Nanobody mutations against a bacterial transcription-repair-coupling factor domain

The target is the transcription-repair-coupling factor C-terminal domain-containing protein from an unclassified Mesorhizobium; the sequence used may be one domain of it. Factors of this family link stalled transcription to DNA repair in bacteria. The binder is a nanobody of 118 residues. Both the structures and the binding effects described here are computational predictions; nothing has been measured in the laboratory.

Target sequence: MLTAAARFHELGLDEHMKERGDDRSISEPAINLEFSGAFPSDYVPDATVRLNLYSRLQRFERAAEIDAFADELEDRFGAPPPETIMLIELARLKQAAAGAGIVRIGAGPAAIAIELAKLDSKLLARLQKHPDCSPREDRVIFKIATTPGPGRLRAARKLVDLCRAATT

Starting binder sequence: EVQLQASGGGLVQPGGSLRLSCAASGITISSYYMSWYRQAPGKQREVVATISRRGKTRYQDSVEGRFTISRDMAKNTVYLQMNSLKPEDTAVYFCNAYDLRGGGEEYWGQGTQVTVSS

This is the structural model for those sequences.
Amino acid sequence: MLTAAARFHELGLDEHMKERGDDRSISEPAINLEFSGAFPSDYVPDATVRLNLYSRLQRFERAAEIDAFADELEDRFGAPPPETIMLIELARLKQAAAGAGIVRIGAGPAAIAIELAKLDSKLLARLQKHPDCSPREDRVIFKIATTPGPGRLRAARKLVDLCRAATT
Amino acid sequence: EVQLQASGGGLVQPGGSLRLSCAASGITISSYYMSWYRQAPGKQREVVATISRRGKTRYQDSVEGRFTISRDMAKNTVYLQMNSLKPEDTAVYFCNAYDLRGGGEEYWGQGTQVTVSS
Repeated sequence: MLTAAARFHELGLDEHMKERGDDRSISEPAINLEFSGAFPSDYVPDATVRLNLYSRLQRFERAAEIDAFADELEDRFGAPPPETIMLIELARLKQAAAGAGIVRIGAGPAAIAIELAKLDSKLLARLQKHPDCSPREDRVIFKIATTPGPGRLRAARKLVDLCRAATT
Repeated sequence: EVQLQASGGGLVQPGGSLRLSCAASGITISSYYMSWYRQAPGKQREVVATISRRGKTRYQDSVEGRFTISRDMAKNTVYLQMNSLKPEDTAVYFCNAYDLRGGGEEYWGQGTQVTVSS
């Protein structure tokens, strides 16, 4: 039988759990899925423009801002490549997580961990009905095997939506 | 239920042409980024062409000028016109729909085989 520490390490969650500090914020959740996207130079050639686009994307708090930004990209640069779609989707995940009261999402090869500002008894009872879900104190661990990329992002989004549904 | 039904593959000689079709049901294609991907034996699946919700297109460098992605909104169908086919274009081709409106919905069609034989 694996110890709790050995199981934590086996799931690849130990690095993400070490970042649990007092700086948690509902309005600016920490998202680390062990991958990111990009504005490639063959899509946005000017490096200064790319830096400005990254900075703007990080600041959005509302879905409408992200939607308008996506429309702007299409107008200025054409259909986005997959790497840029991933950047936009990560921003949407961050916004959705904020709306669900999530302060941190971490992912590794075997699990996704979601830390909530409040894990009340109603939310806990709903989440405990899931077979792959292991609630602990202020977080929930979902045993889902993923690799970095779109599949992990989609898995994380489904879990965020699950947490949001439970708060109403 | 969302379904993407890809068709139009086949065997063709180098220099030939094929037109792939992807008939969508359960979604409206103008609300999605519609793409064609391909996967050759032993290789990773790669994007070949994309048409955005607003009709903007993007192509992989190796097919630009030879392939054209288009759509027919009345038939809710996406096409890939493939001209000047090369043996390197031999692959299974897949239709993909991706929703950027939060939720990250993604749908895949069944593959259709394209074989360019010299």

Residues are numbered sequentially along each chain, so antibody numbering schemes do not apply.

The target site is built mostly from helices, with a few loop residues, and has three kinds of surface. One is acidic: target D42, D67, D71, E74, D75 and E89. One is nonpolar: target A70, A79, P80, P81, P82, I85, M86 and I88. The third is basic: target R92, R154 and R157, with P150 and L153 nearby.

In the starting model, CDR2 of the binder covers the acidic and proline-rich part. Binder R53, R54 and R58 form salt bridges with target D71, D75 and D42, while binder T50 and S52 sit against target A79. CDR1 contributes binder Y33, and CDR3 reaches towards target I85, E89, R92 and R154.

The starting design is the first baseline. Each mutant is compared with the current baseline and replaces it only if it is predicted to bind more tightly.

1. Mutant 1 carries G104D, in CDR3. It is predicted to bind more weakly than the baseline. In the baseline, the backbone of binder G104 hydrogen-bonds to target R154. The mutant's own pose is too uncertain to show what D104 does instead. A likely reason is size: glycine has no side chain, and aspartate may not fit where the loop runs close to the target.

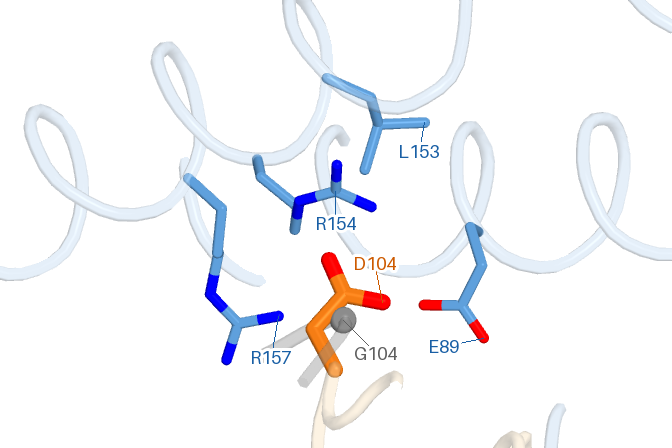
G104D, with the old side chain in gray, the new one in orange, and target residues E89, L153, R154 and R157 in blue. In every panel, a dashed line is a polar contact in that particular model; the text counts only contacts that most of the models share.

2. Mutant 2 carries R58Y, in CDR2. The mutation is predicted to diminish binding greatly. Binder R58 forms a salt bridge with target D42 and lies against target A79 and P81. No reliable contacts can be read for Y58. Tyrosine could still touch the proline, but it has no positive charge to offer D42, which probably explains much of the loss.

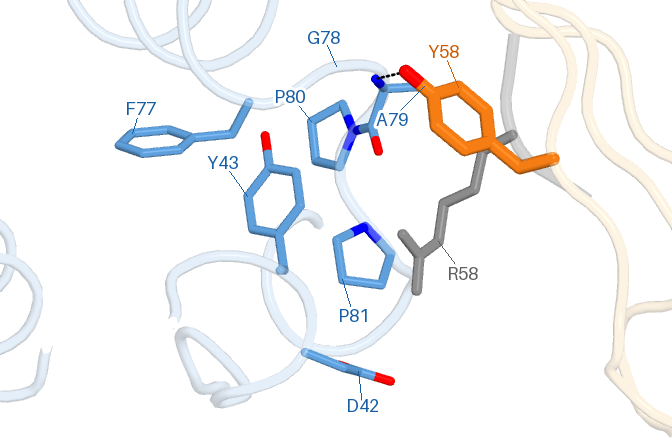
R58Y beside target residues D42, Y43, F77, G78, A79, P80 and P81.

3. Mutant 3 carries S52N, in CDR2. It is predicted to be very harmful. Binder S52 hydrogen-bonds to target E74 and sits against target A79. The model does not settle on a pose for N52. Asparagine is also polar, so the loss of polarity is not the issue; its larger size in a close-fitting spot may be.

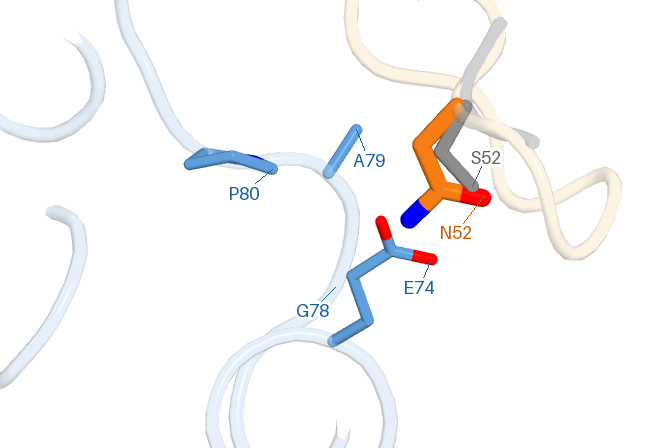
S52N, laid onto the baseline's pose, with target residues E74, G78, A79 and P80.

4. Mutant 4 carries T50H, in CDR2. Binding is predicted to be much weaker. Binder T50 makes one modest contact, against target A79, with the target's prolines close by. Where H50 would go is unclear from the model. Histidine is considerably bulkier than threonine, and crowding against this surface is a plausible cause.

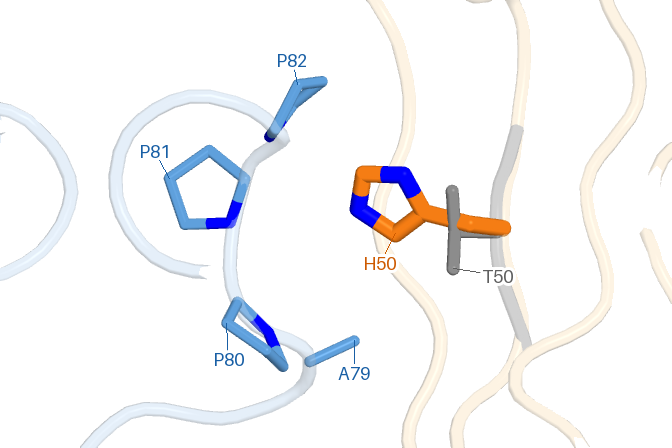
T50H, laid onto the baseline's pose, with target residues A79, P80, P81 and P82.

5. Mutant 5 carries K56I, in CDR2. The mutation is predicted to be harmful. Binder K56 rests on target G78, near the acidic target residues E74 and D75. The pose of the mutant is not dependable enough to list contacts for I56. Isoleucine gives up lysine's positive charge, which probably suits these acidic surroundings.

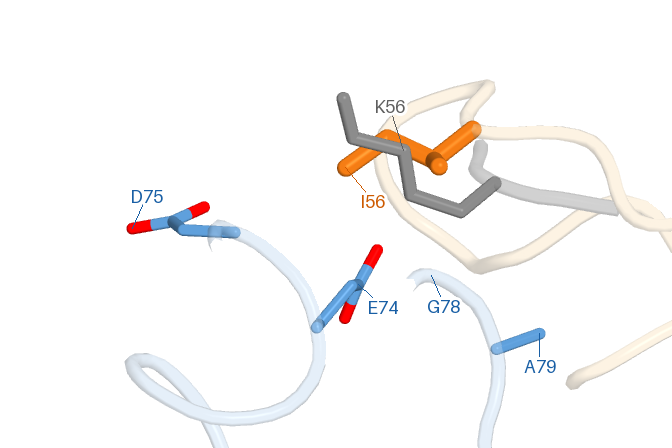
K56I beside target residues E74, D75, G78 and A79.

6. Mutant 6 carries R101P, in CDR3. It is predicted to bind more weakly. Binder R101 only brushes target R92 in the baseline, so little direct contact is at stake, and the contacts of P101 cannot be placed with confidence. Proline stiffens the backbone, so the change may act through the shape of the loop rather than through a lost contact.

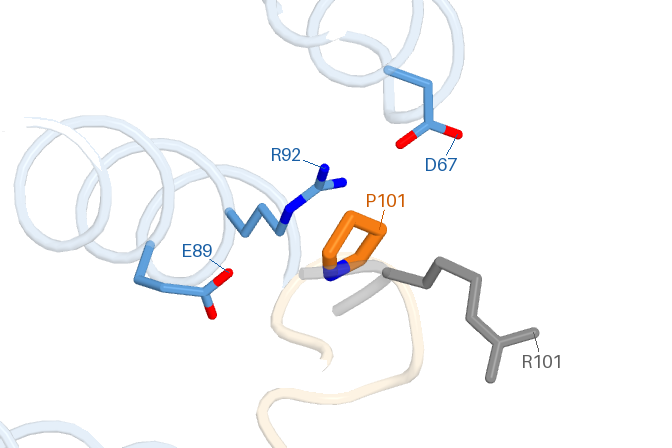
R101P, laid onto the baseline's pose, with target residues D67, E89 and R92.

7. Mutant 7 carries G102Y, in CDR3. The mutation is predicted to diminish binding greatly. Binder G102 comes near target R157 but makes only slight contact with it. The model gives no trustworthy position for Y102. A large aromatic side chain replaces none at all, and the loop may have no room for it.

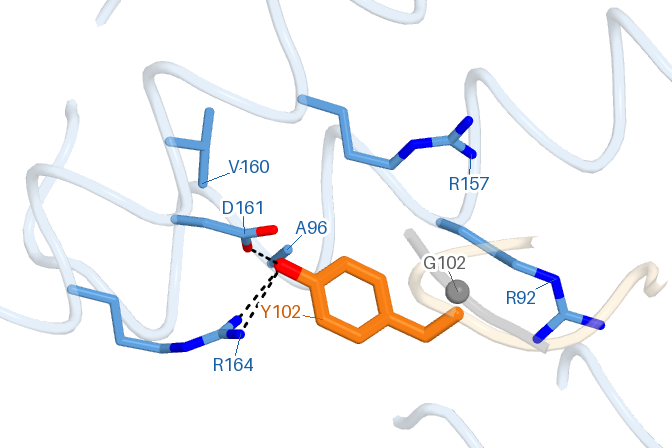
G102Y beside target residues R92, A96, R157, V160, D161 and R164.

8. Mutant 8 carries Y33H in CDR1, R58G in CDR2 and E105H in CDR3. Together they are predicted to be very harmful. Binder Y33 hydrogen-bonds to target E74 and lies on target P80; binder R58 holds target D42; binder E105 makes only a glancing contact with target R154. None of the new contacts is resolved. R58G removes the charge facing D42, as R58Y did, so it may contribute, but the three effects cannot be separated.

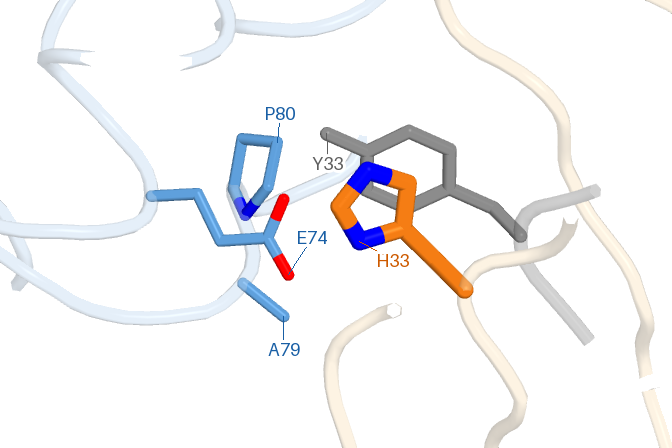
Y33H beside target residues E74, A79 and P80.

9. Mutant 9 carries R54P in CDR2, with G102N and G103S in CDR3. Binding is predicted to be far weaker. Binder R54 sits against target E74 and forms a salt bridge with target D75, while binder G102 and G103 only graze target R157. The mutant's pose is again unclear. R54P removes a positive charge from an acidic area, and the other two mutations add side chains to a glycine stretch; either could matter.

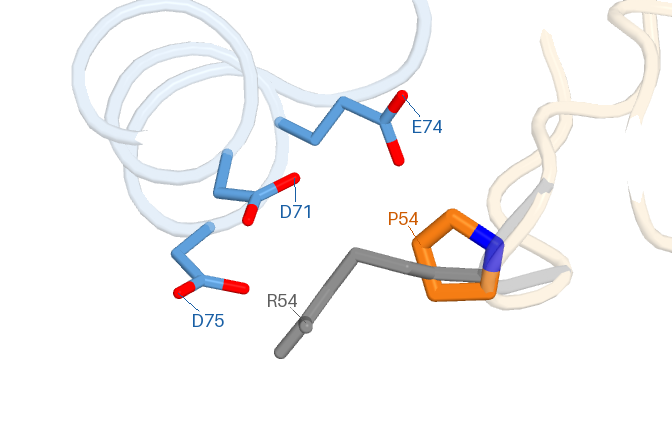
R54P, laid onto the baseline's pose, with target residues D71, E74 and D75.

10. Mutant 10 carries G102T, in CDR3. It is predicted to be harmful. Here the glycine that passes close to target R157 is changed alone, to a much smaller residue than tyrosine. T102 has no reliably modelled contacts. That both threonine and tyrosine are unfavorable suggests that this position needs the freedom or the small size of glycine.

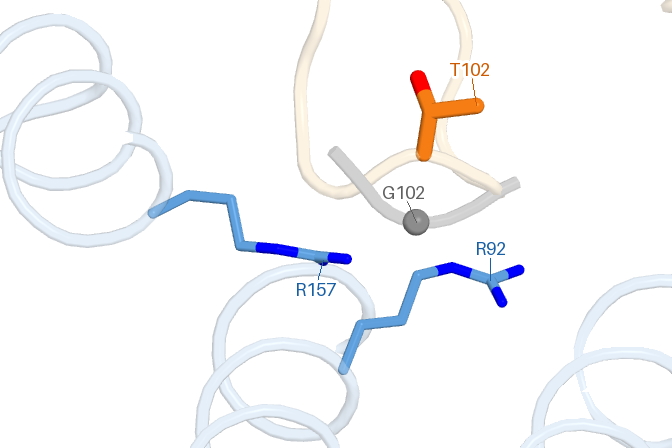
G102T, laid onto the baseline's pose, with target residues R92 and R157.

11. Mutant 11 carries S52R and R58M in CDR2, and L100D in CDR3. The combination is predicted to bind much more weakly. Binder S52 and R58 contact target E74 and D42 as before. Binder L100 lies against target I85 and E89, and its backbone hydrogen-bonds to target R92. No new contacts can be assigned. R58M again removes the charge facing D42, a probable part of the loss, though the shares of S52R and L100D remain unknown.

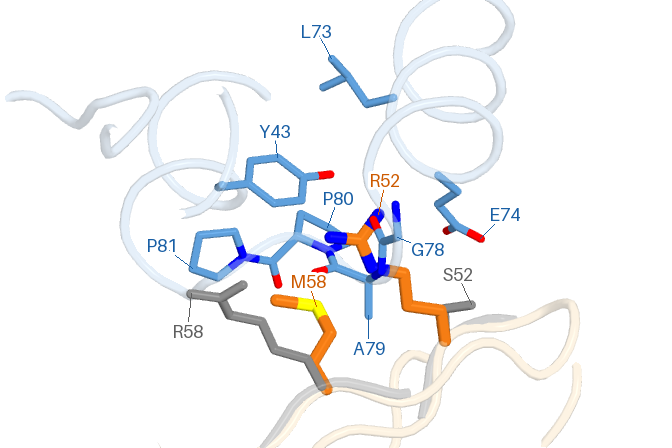
S52R and R58M, laid onto the baseline's pose, with target residues Y43, L73, E74, G78, A79, P80 and P81.

12. Mutant 12 carries Y33M, in CDR1. The mutation is predicted to be harmless, leaving binding about the same, so the baseline stays. M33 loses the hydrogen bond to target E74 but lies against target A79, P80 and I85. Elsewhere, the backbone of binder R53 gains a hydrogen bond to E74, binder R54 settles against target D75, and the side chain of binder K56 hydrogen-bonds to the backbone of D75. Binder L100 loses its contact with I85, and the backbone of binder G104 loses its hydrogen bond to target R154. Nonpolar contact seems to make up for the lost polar one.

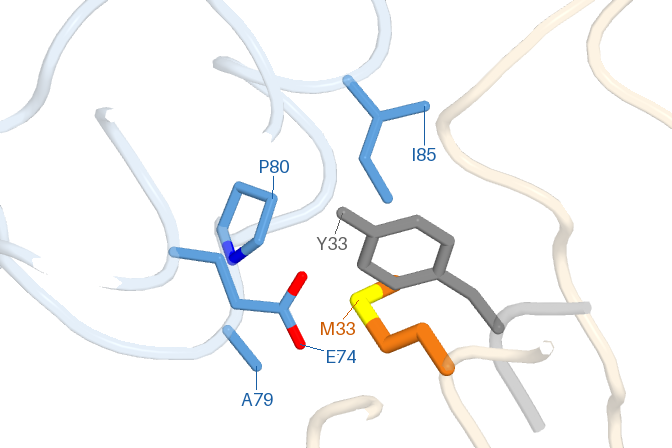
Y33M beside target residues E74, A79, P80 and I85.

13. Mutant 13 carries R53Q in CDR2, with Y98F and G104L in CDR3. It is predicted to bind more weakly. Binder R53 forms a salt bridge with target D71, binder Y98 lies on target I85, and the backbone of binder G104 hydrogen-bonds to target R154. The new side chains have no dependable positions. G104L adds bulk where G104D alone was also unfavorable, so it is a reasonable suspect, but no single mutation can be blamed.

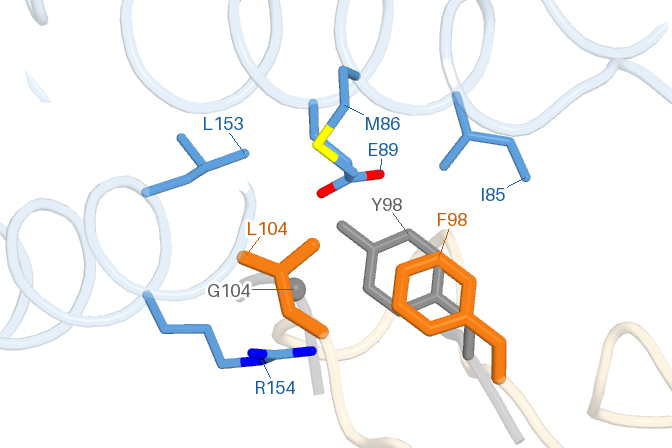
Y98F and G104L beside target residues I85, M86, E89, L153 and R154.

14. Mutant 14 carries R53D and R54K in CDR2, and E106D in CDR3. Together they are predicted to diminish binding. Binder R53 and R54 pair with target D71 and D75, while binder E106 only skims target R154. The contacts after mutation are undetermined. R53D sets a negative charge near acidic D71, where repulsion is likely; R54K and E106D keep their charges, but their effects are not isolated.

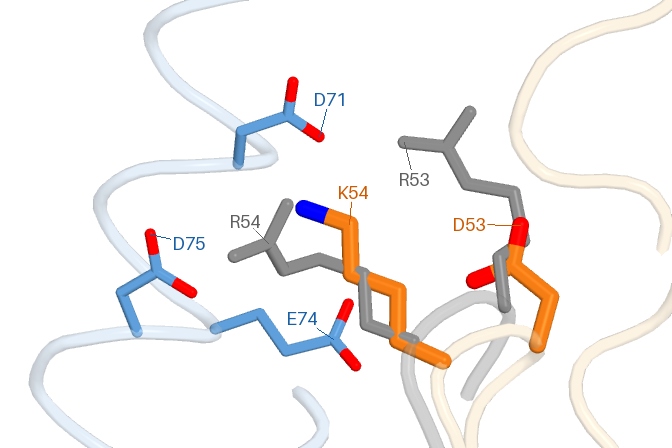
R53D and R54K beside target residues D71, E74 and D75.

15. Mutant 15 carries R53K in CDR2, with L100D and R101K in CDR3. The combination is predicted to boost binding greatly, and all three mutations enter the new baseline. K53 has no steady contact, so the salt bridge to target D71 is gone. D100 forms a salt bridge with target R92 but also sits near the like charge of target E89. K101 forms a salt bridge with target D67 while lying against R92, another like charge. The new charge pairs in CDR3 may outweigh these costs, but the three mutations are never tested separately.

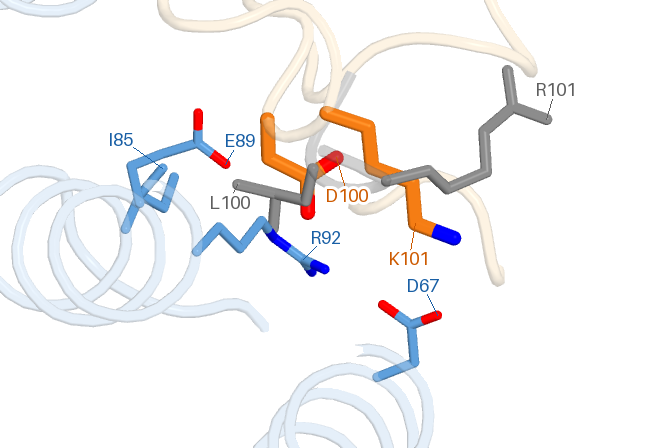
L100D and R101K beside target residues D67, I85, E89 and R92.

16. Mutant 16 carries Y98R, G103N and G104R, all in CDR3. It is predicted to be very harmful. In the current baseline, binder Y98 lies against target I85 and M86, and binder G103 and G104 pass close to target E89, L153 and R154 with only light contact. The mutant's contacts cannot be read. Y98R would place a charge against a nonpolar surface, a likely problem, though the glycine changes may also contribute.

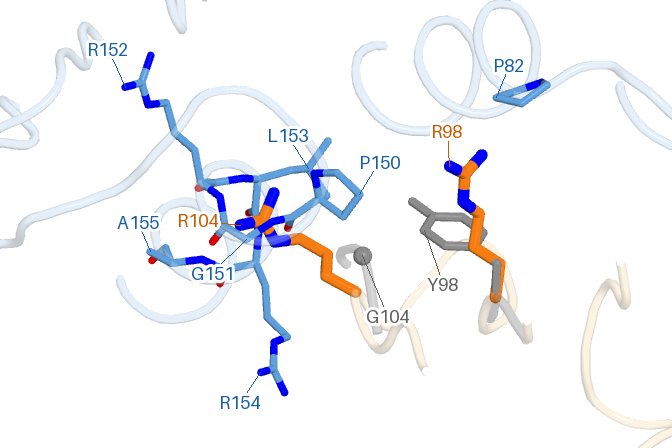
Y98R and G104R, laid onto the baseline's pose, with target residues P82, P150, G151, R152, L153, R154 and A155.

17. Mutant 17 carries Y98M, in CDR3. It is predicted to bind more tightly, and Y98M joins the baseline. M98 keeps the contact with target I85 but gives up the one with target M86. Around it, binder D100 now touches target I88, and the backbone of binder G102 hydrogen-bonds to target E89 and R157. In exchange, D100 loses its salt bridge with target R92, and binder K101 no longer lies against R92. Methionine is nonpolar like its surroundings, and the added backbone bonds may account for the gain.

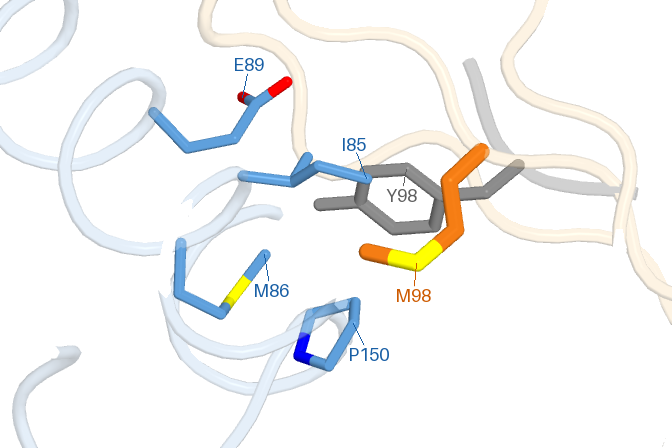
Y98M beside target residues I85, M86, E89 and P150.

18. Mutant 18 carries G104D, in CDR3, now tried on the improved baseline. The mutation is predicted to diminish binding greatly, so the baseline stays. The backbone of binder G104 had hydrogen bonds to target E89 and R154; D104 instead lies against target K158. Binder D100 regains its salt bridge with target R92 and K101 its contact there, but the backbone of binder G102 loses its bond to E89. The lost backbone bonds probably outweigh these gains.

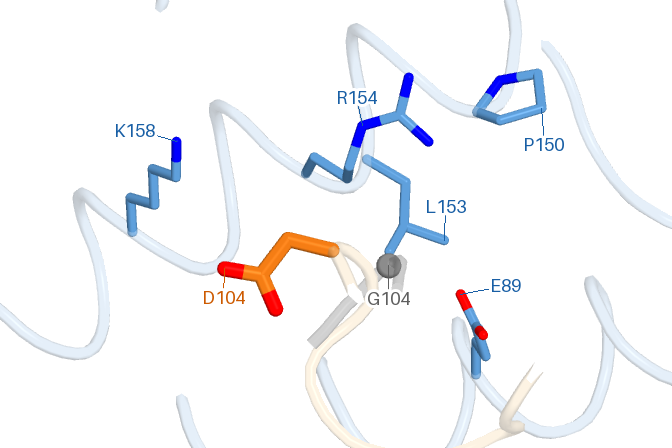
G104D beside target residues E89, P150, L153, R154 and K158.

The overall best design is therefore the starting binder with R53K, L100D, R101K and Y98M. It is predicted to bind much more tightly than the start.

Final binder sequence: EVQLQASGGGLVQPGGSLRLSCAASGITISSYYMSWYRQAPGKQREVVATISKRGKTRYQDSVEGRFTISRDMAKNTVYLQMNSLKPEDTAVYFCNAMDDKGGGEEYWGQGTQVTVSS

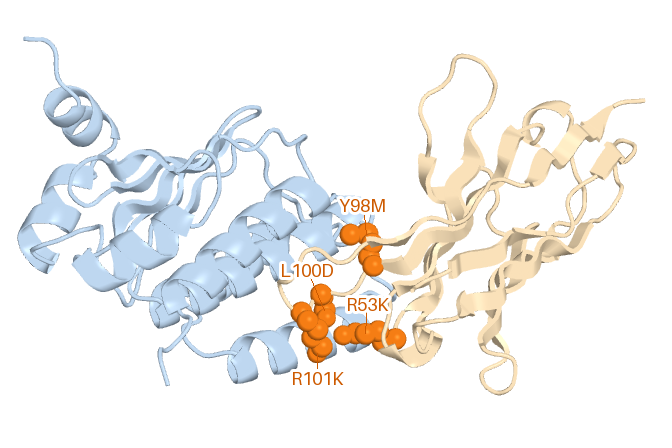
The whole final complex, with the target in pale blue, the binder in pale orange, and the side chains that differ from the start as orange spheres.

What does this target want from a binder? The predictions favor positive charge in CDR2 facing its acidic patch. Binder R58, paired with target D42, is the clearest case: tyrosine alone is unfavorable, and glycine and methionine appear only in weakened combinations. Binder R54 bonds with target D71 and D75 in the final model, so a positive side chain looks sensible there, although its replacements were never tested alone. K56 also seems better kept than changed to isoleucine.

Between these charges, the predictions favor small side chains. Binder T50 and S52 sit close to target A79, and the larger histidine and asparagine are each predicted to be costly.

Facing target I85, nonpolar character is favored. Methionine helps at binder position 98, while arginine there appears only in a weakened combination. Position 33 accepts tyrosine or methionine about equally.

In CDR3, binder G102 and G104 are best left as glycines. Every side chain tried at either position, alone or in combination, accompanies weaker predicted binding, and the backbone bonds to target E89, R154 and R157 depend on this stretch. Proline at position 101 is also best avoided.

Lysine at 53, aspartate at 100 and lysine at 101 are favored as a set. Their separate shares are unknown, and aspartate at 100 also appears in a weakened combination, so they are best carried together.